The starting design was an 87-residue helical minibinder, set against a glycosyltransferase from unclassified Gammaproteobacteria. All structures and binding effects described here were predicted by computation, not measured.

Target sequence: MKYKDTSILIFCKAPVPGTVKTRLIPAFGKDRACALHIALSKRIIGEALEANLGEVILFCWPDMSHEFFASFNELRLVVQEGRNLGERMHNAFNKVLAKKRSAVLIGTDCPTIDRYYLDRAMARLLHYDAVIGPAEDGGYGLIGLHTSHPNYFENLAWGSDHICSETCSRFNQAGLHWSLMPLIWDVDRPADVTRYLSLGT

Starting binder sequence: MDSIETLLKIFRNAYGLSDSEEEEIRLAYLQFIHNSDGGSDEEQEQTFVQAFYQRLVEFIYNRYPDSDFDPEDIRESLRTAYKAYKR

Modelled complex:
Amino acid sequence: MKYKDTSILIFCKAPVPGTVKTRLIPAFGKDRACALHIALSKRIIGEALEANLGEVILFCWPDMSHEFFASFNELRLVVQEGRNLGERMHNAFNKVLAKKRSAVLIGTDCPTIDRYYLDRAMARLLHYDAVIGPAEDGGYGLIGLHTSHPNYFENLAWGSDHICSETCSRFNQAGLHWSLMPLIWDVDRPADVTRYLSLGT
Amino acid sequence: MDSIETLLKIFRNAYGLSDSEEEEIRLAYLQFIHNSDGGSDEEQEQTFVQAFYQRLVEFIYNRYPDSDFDPEDIRESLRTAYKAYKR
């Protein structure tokens, strides 16, 4: 592993039709929206495992009983814990940083997060306190930390268009030396699906 | 939503913009449109990157003076934004 003291945390929802990619359901139906979630999840989990950059940990939601999670042999599975997304992210960092010097957390929705994007983020954590990958919708698709504090995640309106900028302001207020990764985007709406499919041409 | 509003939304969302910075983006956009007429898509993308590069660097520096960035990451971000703007 290239980064022995850094873990990759992947937040992944169980692929239950009707519960994932719900904004795509009117256009594609619940089964095709779920199939897309599975495809995007397999893509990033595969990229992370094949890159051999660091320990990969799959953080499952709402539990790890779904057969999709069991299909990944030798992958460490952990259930996300917390009352909301911010608490679950902080708790995931807190658990891993008890044994690792740093961690990078990603979701499954950003199709341009690949092994090269991960490698760049993990390399920066050798020199920076934090790293963040801003998304076009105002969220972020990647966050890397050496130390986690609840105030990086608390009282954020998750899904709003100012999550990344507010988080960066909190890094500044904490006096962190941090790095901004290249802009990314997530697959959430029908136009994003067209954009995603065009990457294969 | 028109093309300038798409760019403003992306820059506001990803980087945060003041009202004066939004006005700077609107003025730069008019210059970009004027200067990119008649070029290939690759030439238009390069003109776009050049038109917005220094401004994006200044916005990031002004808000986050303790952050750091690779100049090529800023250009990669602008190429991503250009493709979103063009679709």

On the binder's first helix, I10 and N13 met the target loop around E136, while Y15 joined I60 of the third helix against target L180. In the binder loop that followed, Y64 and S67 lay on target W178, and D68 paired with its backbone. The fourth helix brought D73 and E76 to the target's R120 and R124, and S77 and T80 to its L183.

Each variant was made from, and compared with, the best design up to that point, called the parent sequence.

## Variant 1: D68H

Binder loop residue D68 packed against and hydrogen-bonded to target Y128, and its backbone paired with that of target W178. The D68H variant showed better predicted binding and became the parent sequence.

H68 gave up the hydrogen bond to Y128 but kept the packing and the pairing, and its backbone formed new bonds to target S179 and L180. The gain probably came from the loop settling more fully along this strand, whose edge offered backbone groups to pair with.

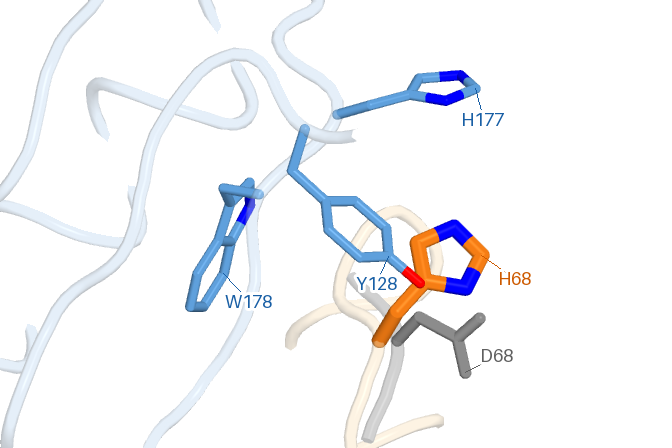
D68H near target Y128, H177 and W178, with the old side chain in gray, the new one in orange and target residues in blue. Each close-up shows one of several predicted models, with close polar atoms joined by dashes; the text follows the consensus of the predictions, so the two can differ.

## Variant 2: A14K

A14, on the binder's first helix, only grazed target P134, A135, C164 and L183. The binder bearing A14K was predicted to engage the target far less tightly than the parent sequence, and was set aside.

No reliable bound arrangement emerged. The alanine had faced a largely nonpolar patch, which plausibly offered neither room for a lysine nor a partner for its charge.

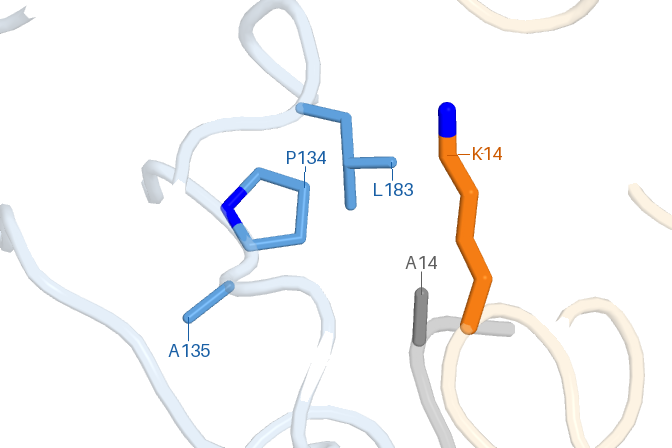
A14K with target P134, A135 and L183.

## Variant 3: S77I

S77, on the binder's fourth helix, rested on target L183 and hydrogen-bonded to its backbone. With S77I, predicted binding weakened sharply, and the serine was retained.

The variant could not be placed on the target with confidence. Although isoleucine might seem a natural neighbour for leucine, it lacks a hydroxyl, and the likely cost was leaving the target's backbone without its polar partner.

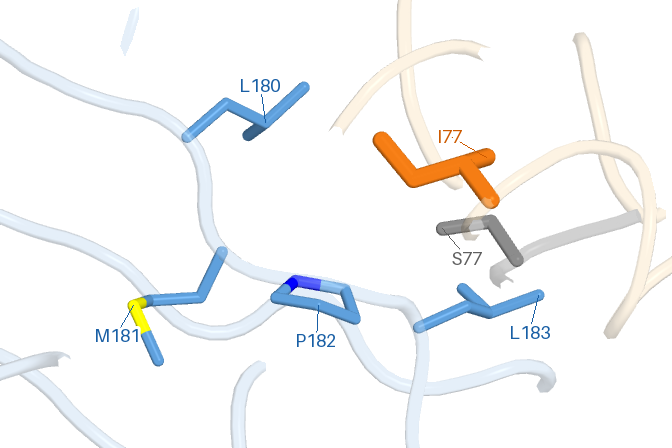
S77I with target L180, M181, P182 and L183.

## Variant 4: R63S/D66I/S77F/A84W

Besides S77 and its bond to target L183, this variant replaced binder residues with only faint contacts: R63 near target N172, loop residue D66 near N172 and L176 to W178, and A84 near E136 and R195. If tested, it was expected to come out far behind the parent sequence, so it went no further.

Its position on the target was uncertain. The removal of the S77 hydroxyl was again a suspect, but its effect could not be separated from those of the other substitutions.

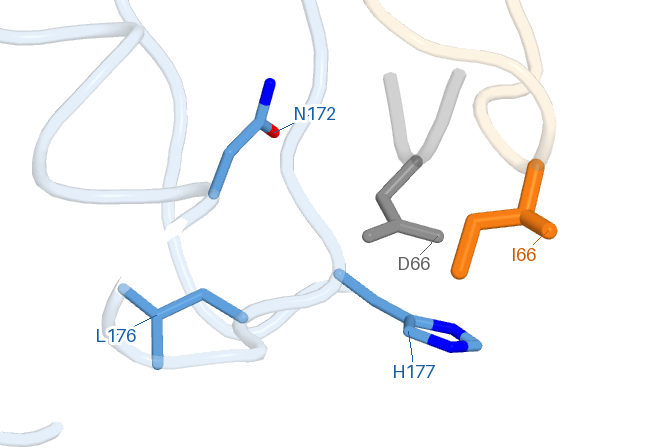
D66I with target N172, L176 and H177, shown with the variant laid onto the earlier design's pose.

## Variant 5: S67N/H68L/F69L/S77E

In the binder loop, S67 lay on target W178, H68 packed on Y128 and paired with the strand, and F69 brushed L180; on the fourth helix, S77 bonded to target L183. S67N/H68L/F69L/S77E yielded a binder predicted to grip the target far less firmly than the parent sequence, and was discarded.

No dependable complex was obtained. Glutamate is polar but, when charged, cannot donate a hydrogen bond as serine does. The loop substitutions may equally have disturbed the strand pairing.

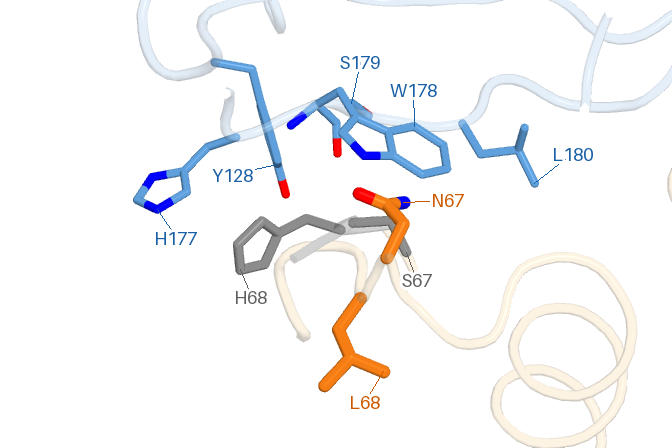
H68L and S67N with target Y128, H177, W178, S179 and L180.

## Variant 6: R63Y

R63, on the binder's third helix, made only glancing contact with target N172 in the parent sequence. Benchmarked against that sequence, the R63Y variant ranked lower for predicted binding and was not kept.

Y63 packed on target S165, and binder Y64 gained a contact with target L180. These added contacts did not explain the decline.

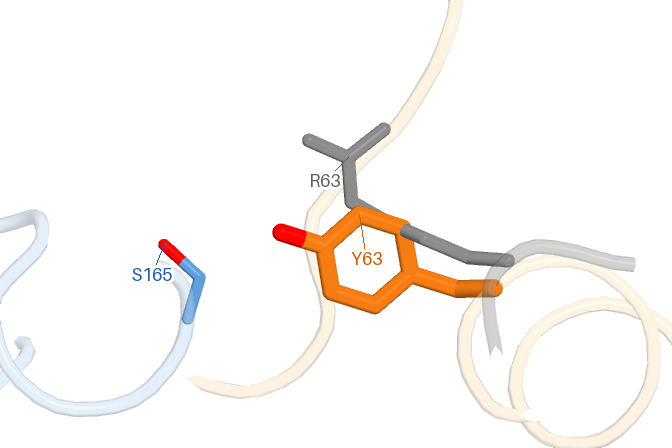
R63Y with target S165.

## Variant 7: S67A

Binder loop residue S67 packed on target W178 without hydrogen-bonding to the target. The S67A variant showed better predicted binding and became the new parent sequence.

A67 lay on the same tryptophan. A methyl group probably suited the aromatic ring better than a hydroxyl, which is costly to strip of water when it gains no partner in return.

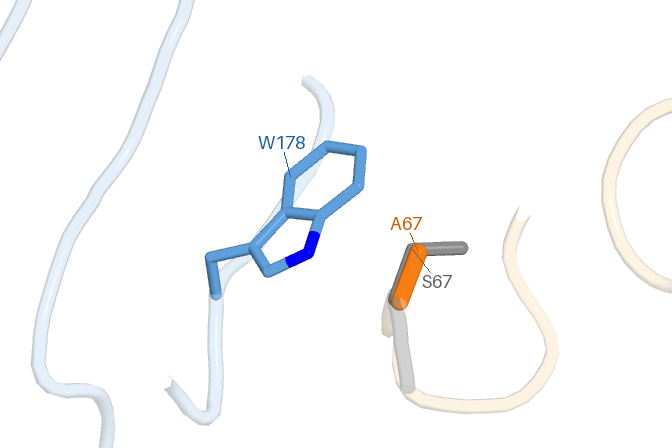
S67A with target W178.

## Variant 8: I60V/Y64W/P65S/D73G

Binder I60 packed on target L180, Y64 lay on C168 and W178 and bonded to the S165 backbone, and P65 grazed N172. Binder D73 formed salt bridges with target R120 and R124 and touched P182. The binder bearing I60V/Y64W/P65S/D73G was predicted to engage the target much less tightly than the parent sequence, which stayed in place.

W64 spread across target S165, C168, N172 and W178 and bonded to S169, while S65 remained peripheral. However, V60 scarcely reached L180, G73 had no salt bridges, and binder H68 lost its backbone bond to target S179. Together these losses probably outweighed anything the larger ring offered.

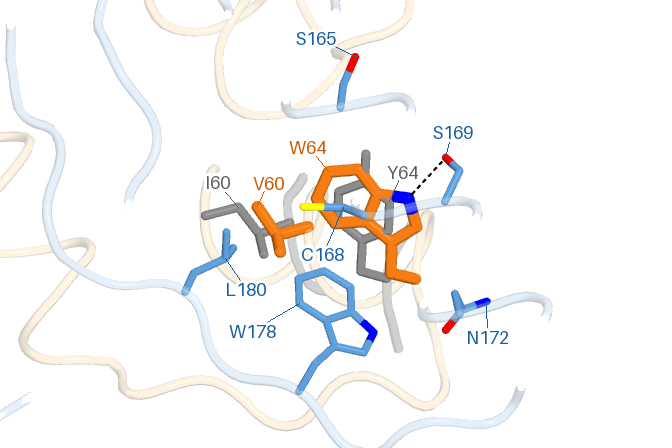
Y64W and I60V with target S165, C168, S169, N172, W178 and L180.

## Variant 9: G16N

G16, in the loop after the binder's first helix, had no lasting contact with the target. With G16N, predicted binding held about steady, and the substitution was not adopted.

N16 packed on target S165, while binder Y64 lost its hydrogen bond to that residue's backbone. The changes may have cancelled, or neither may have mattered much.

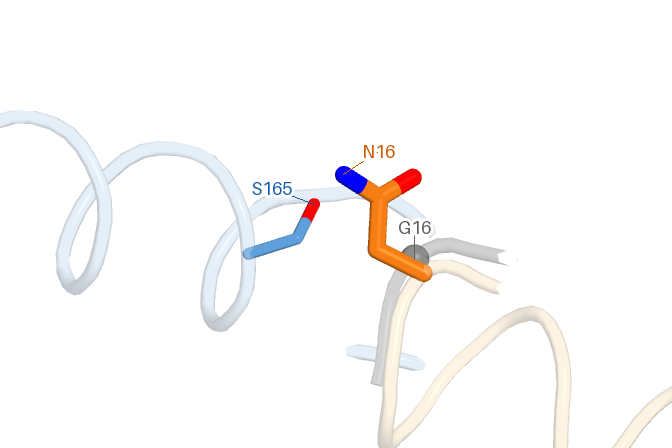
G16N with target S165.

## Variant 10: D73Q

D73, on the binder's fourth helix, paired its charge with target R120 and R124 and packed on P182. If tested, D73Q was expected to fall far behind the parent sequence, so the aspartate stayed.

Q73 hydrogen-bonded to target R124 and the L180 backbone and packed on M181 and P182, while binder Y64 lost its bond to target S165. Neutral hydrogen bonds were apparently a poor replacement for a negative charge beside the arginines, a reading that also fitted the variant containing D73G.

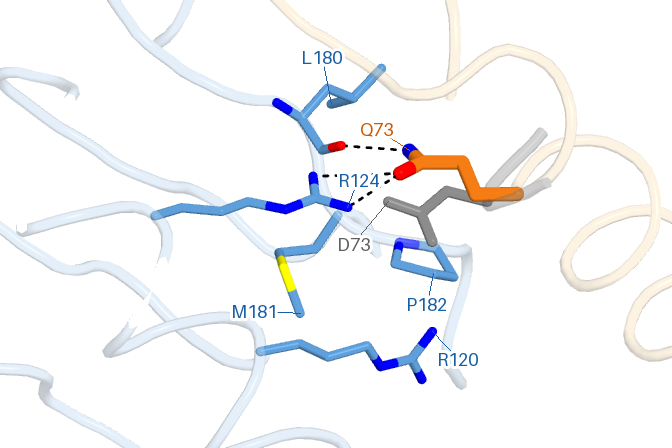
D73Q with target R120, R124, L180, M181 and P182.

## Variant 11: Y15F/V57T/D70E/A84G

Binder Y15 packed on target L180, and V57, on the third helix, made no steady contact. Loop residue D70 lightly touched target R124, as A84 did E136 and R195. Y15F/V57T/D70E/A84G yielded a binder predicted to grip the target more firmly, and it became the parent sequence.

F15 still packed on L180, and the other new residues stayed as marginal as those they replaced. Elsewhere, binder R87 gained a salt bridge with target D192, while binder D73 lost the one with R120 but kept R124. Shedding a hydroxyl beside a leucine may have helped, as may the new ion pair, but no substitution could be credited alone.

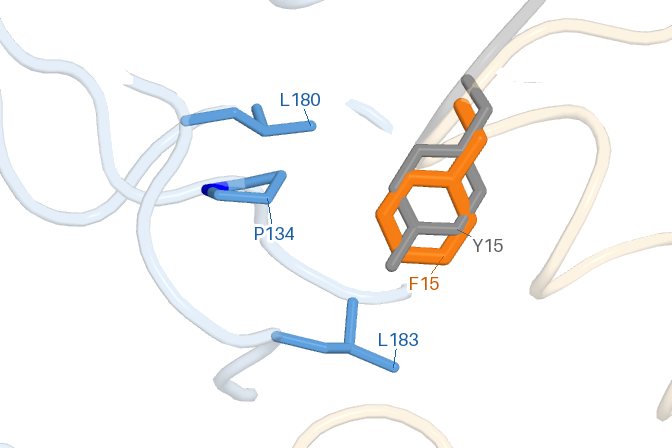
Y15F with target P134, L180 and L183.

## Variant 12: A67E/S77G/G84L/R87Q

Binder A67 lay on target W178, S77 bonded to L183, and G84 grazed E136 and R195. The binder's terminal R87 packed on target A191 and paired with D192, though close to the like charge of R195. Against the parent sequence, the A67E/S77G/G84L/R87Q variant ranked far lower for predicted binding and was dropped.

No trustworthy binding mode was found. A charge beside the tryptophan and the removal of the terminal ion pair were both possible causes. Glycine also lacked the hydroxyl of S77, so a missing hydrogen bond fitted all the replacements there better than excess bulk did.

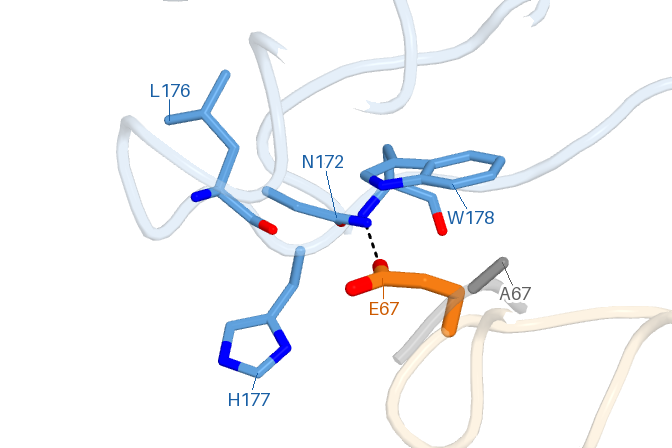
A67E with target N172, L176, H177 and W178.

## Variant 13: D66E

Binder loop residue D66 skimmed target N172, L176 and W178. The D66E variant showed essentially unchanged predicted binding, and the parent sequence was kept.

E66 brushed the same residues and also target H177. Lengthening a side chain at the rim while preserving its charge apparently mattered little.

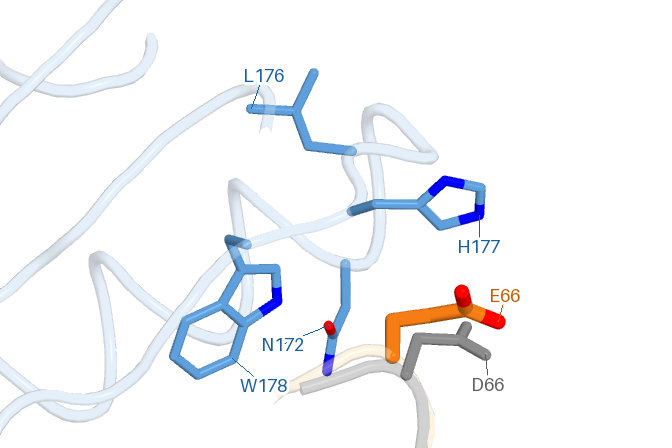
D66E with target N172, L176, H177 and W178.

## Variant 14: F15I/I60M/Y64L/E70R

Binder F15 and I60 both packed on target L180, Y64 lay on C168 and W178, and E70 just reached R124. The binder bearing F15I/I60M/Y64L/E70R was predicted to engage the target far less tightly than the parent sequence, and was not carried forward.

I15 lost steady contact, M60 hardly met L180, and L64 kept only W178. R70 put a positive charge near target R124, and binder H68 stopped packing on target S179. Thinner nonpolar packing and charge repulsion probably both contributed, in unknown shares.

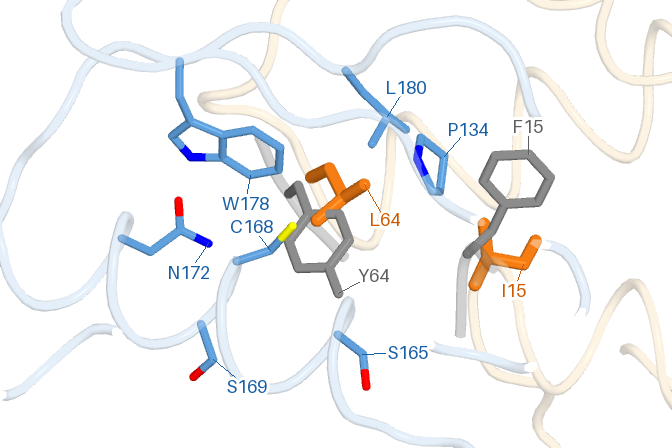
Y64L and F15I with target P134, S165, C168, S169, N172, W178 and L180.

## Variant 15: E76A

E76, on the binder's fourth helix, formed a salt bridge with target R120 and packed on P182. With E76A, predicted binding stayed about level, and the substitution was not taken up.

A76 still touched P182, and binder D73 recovered its salt bridge with R120. The neighbouring acid seemed to cover for the loss, which would explain why this charge was dispensable when that of D73 was not.

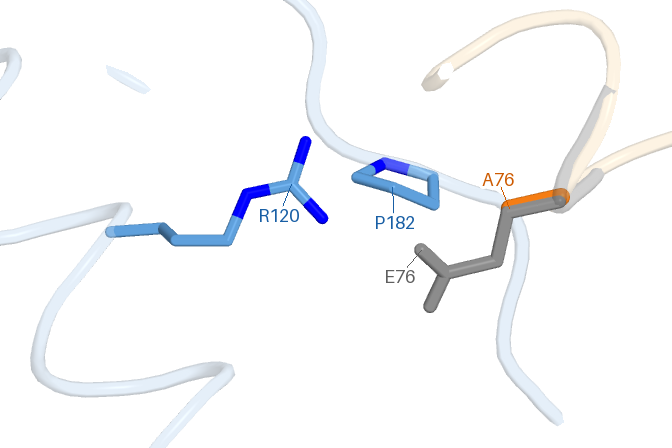
E76A with target R120 and P182.

## The resulting design

The best design overall was variant 11, carrying Y15F/V57T/S67A/D68H/D70E/A84G. It was predicted to bind far better than the starting design, with a confidently modelled interface.

Final binder sequence: MDSIETLLKIFRNAFGLSDSEEEEIRLAYLQFIHNSDGGSDEEQEQTFVQAFYQRLTEFIYNRYPDAHFEPEDIRESLRTAYKGYKR

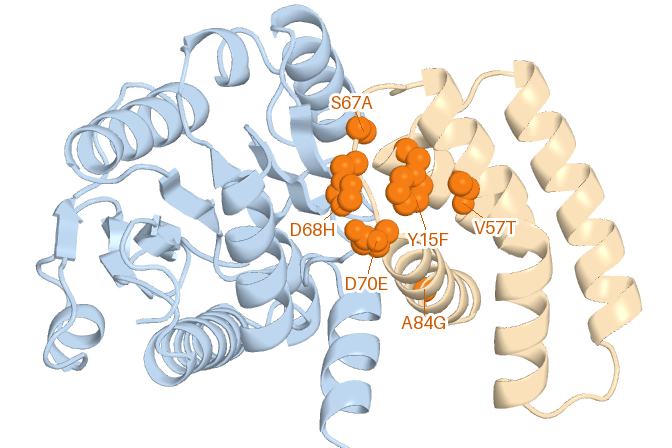
The whole final complex, with the target in pale blue, the binder in pale orange and the side chains that differ from the start as orange spheres.

## What the target asked of a binder

The predictions favored a binder loop paired with the target strand from W178 to L180, with histidine at 68 against Y128 and alanine at 67 on W178. Around it, they favored keeping an aromatic residue at 15 and isoleucine at 60 on target L180, and tyrosine at 64 on C168 and W178, although those preferences rested on combined substitutions. Binder I10 and N13 held the target's E136 loop throughout the retained designs but were never varied.

On the fourth helix, the predictions favored serine at 77, bonded to the target's L183 backbone, and an acid at 73 facing R124. The acid at 76 was optional while D73 could reach R120. Binder R87 paired with target D192, though its contribution was never isolated.

The computed outcomes argued against lysine in place of the small A14, tyrosine at 63, and any loss of the hydroxyl at 77 or the charge at 73. Less directly, they argued against a positive residue near target R124. Extra contacts alone did not ensure better predicted binding, and the clearest gains came with closer backbone pairing and a better chemical match to the surface already covered.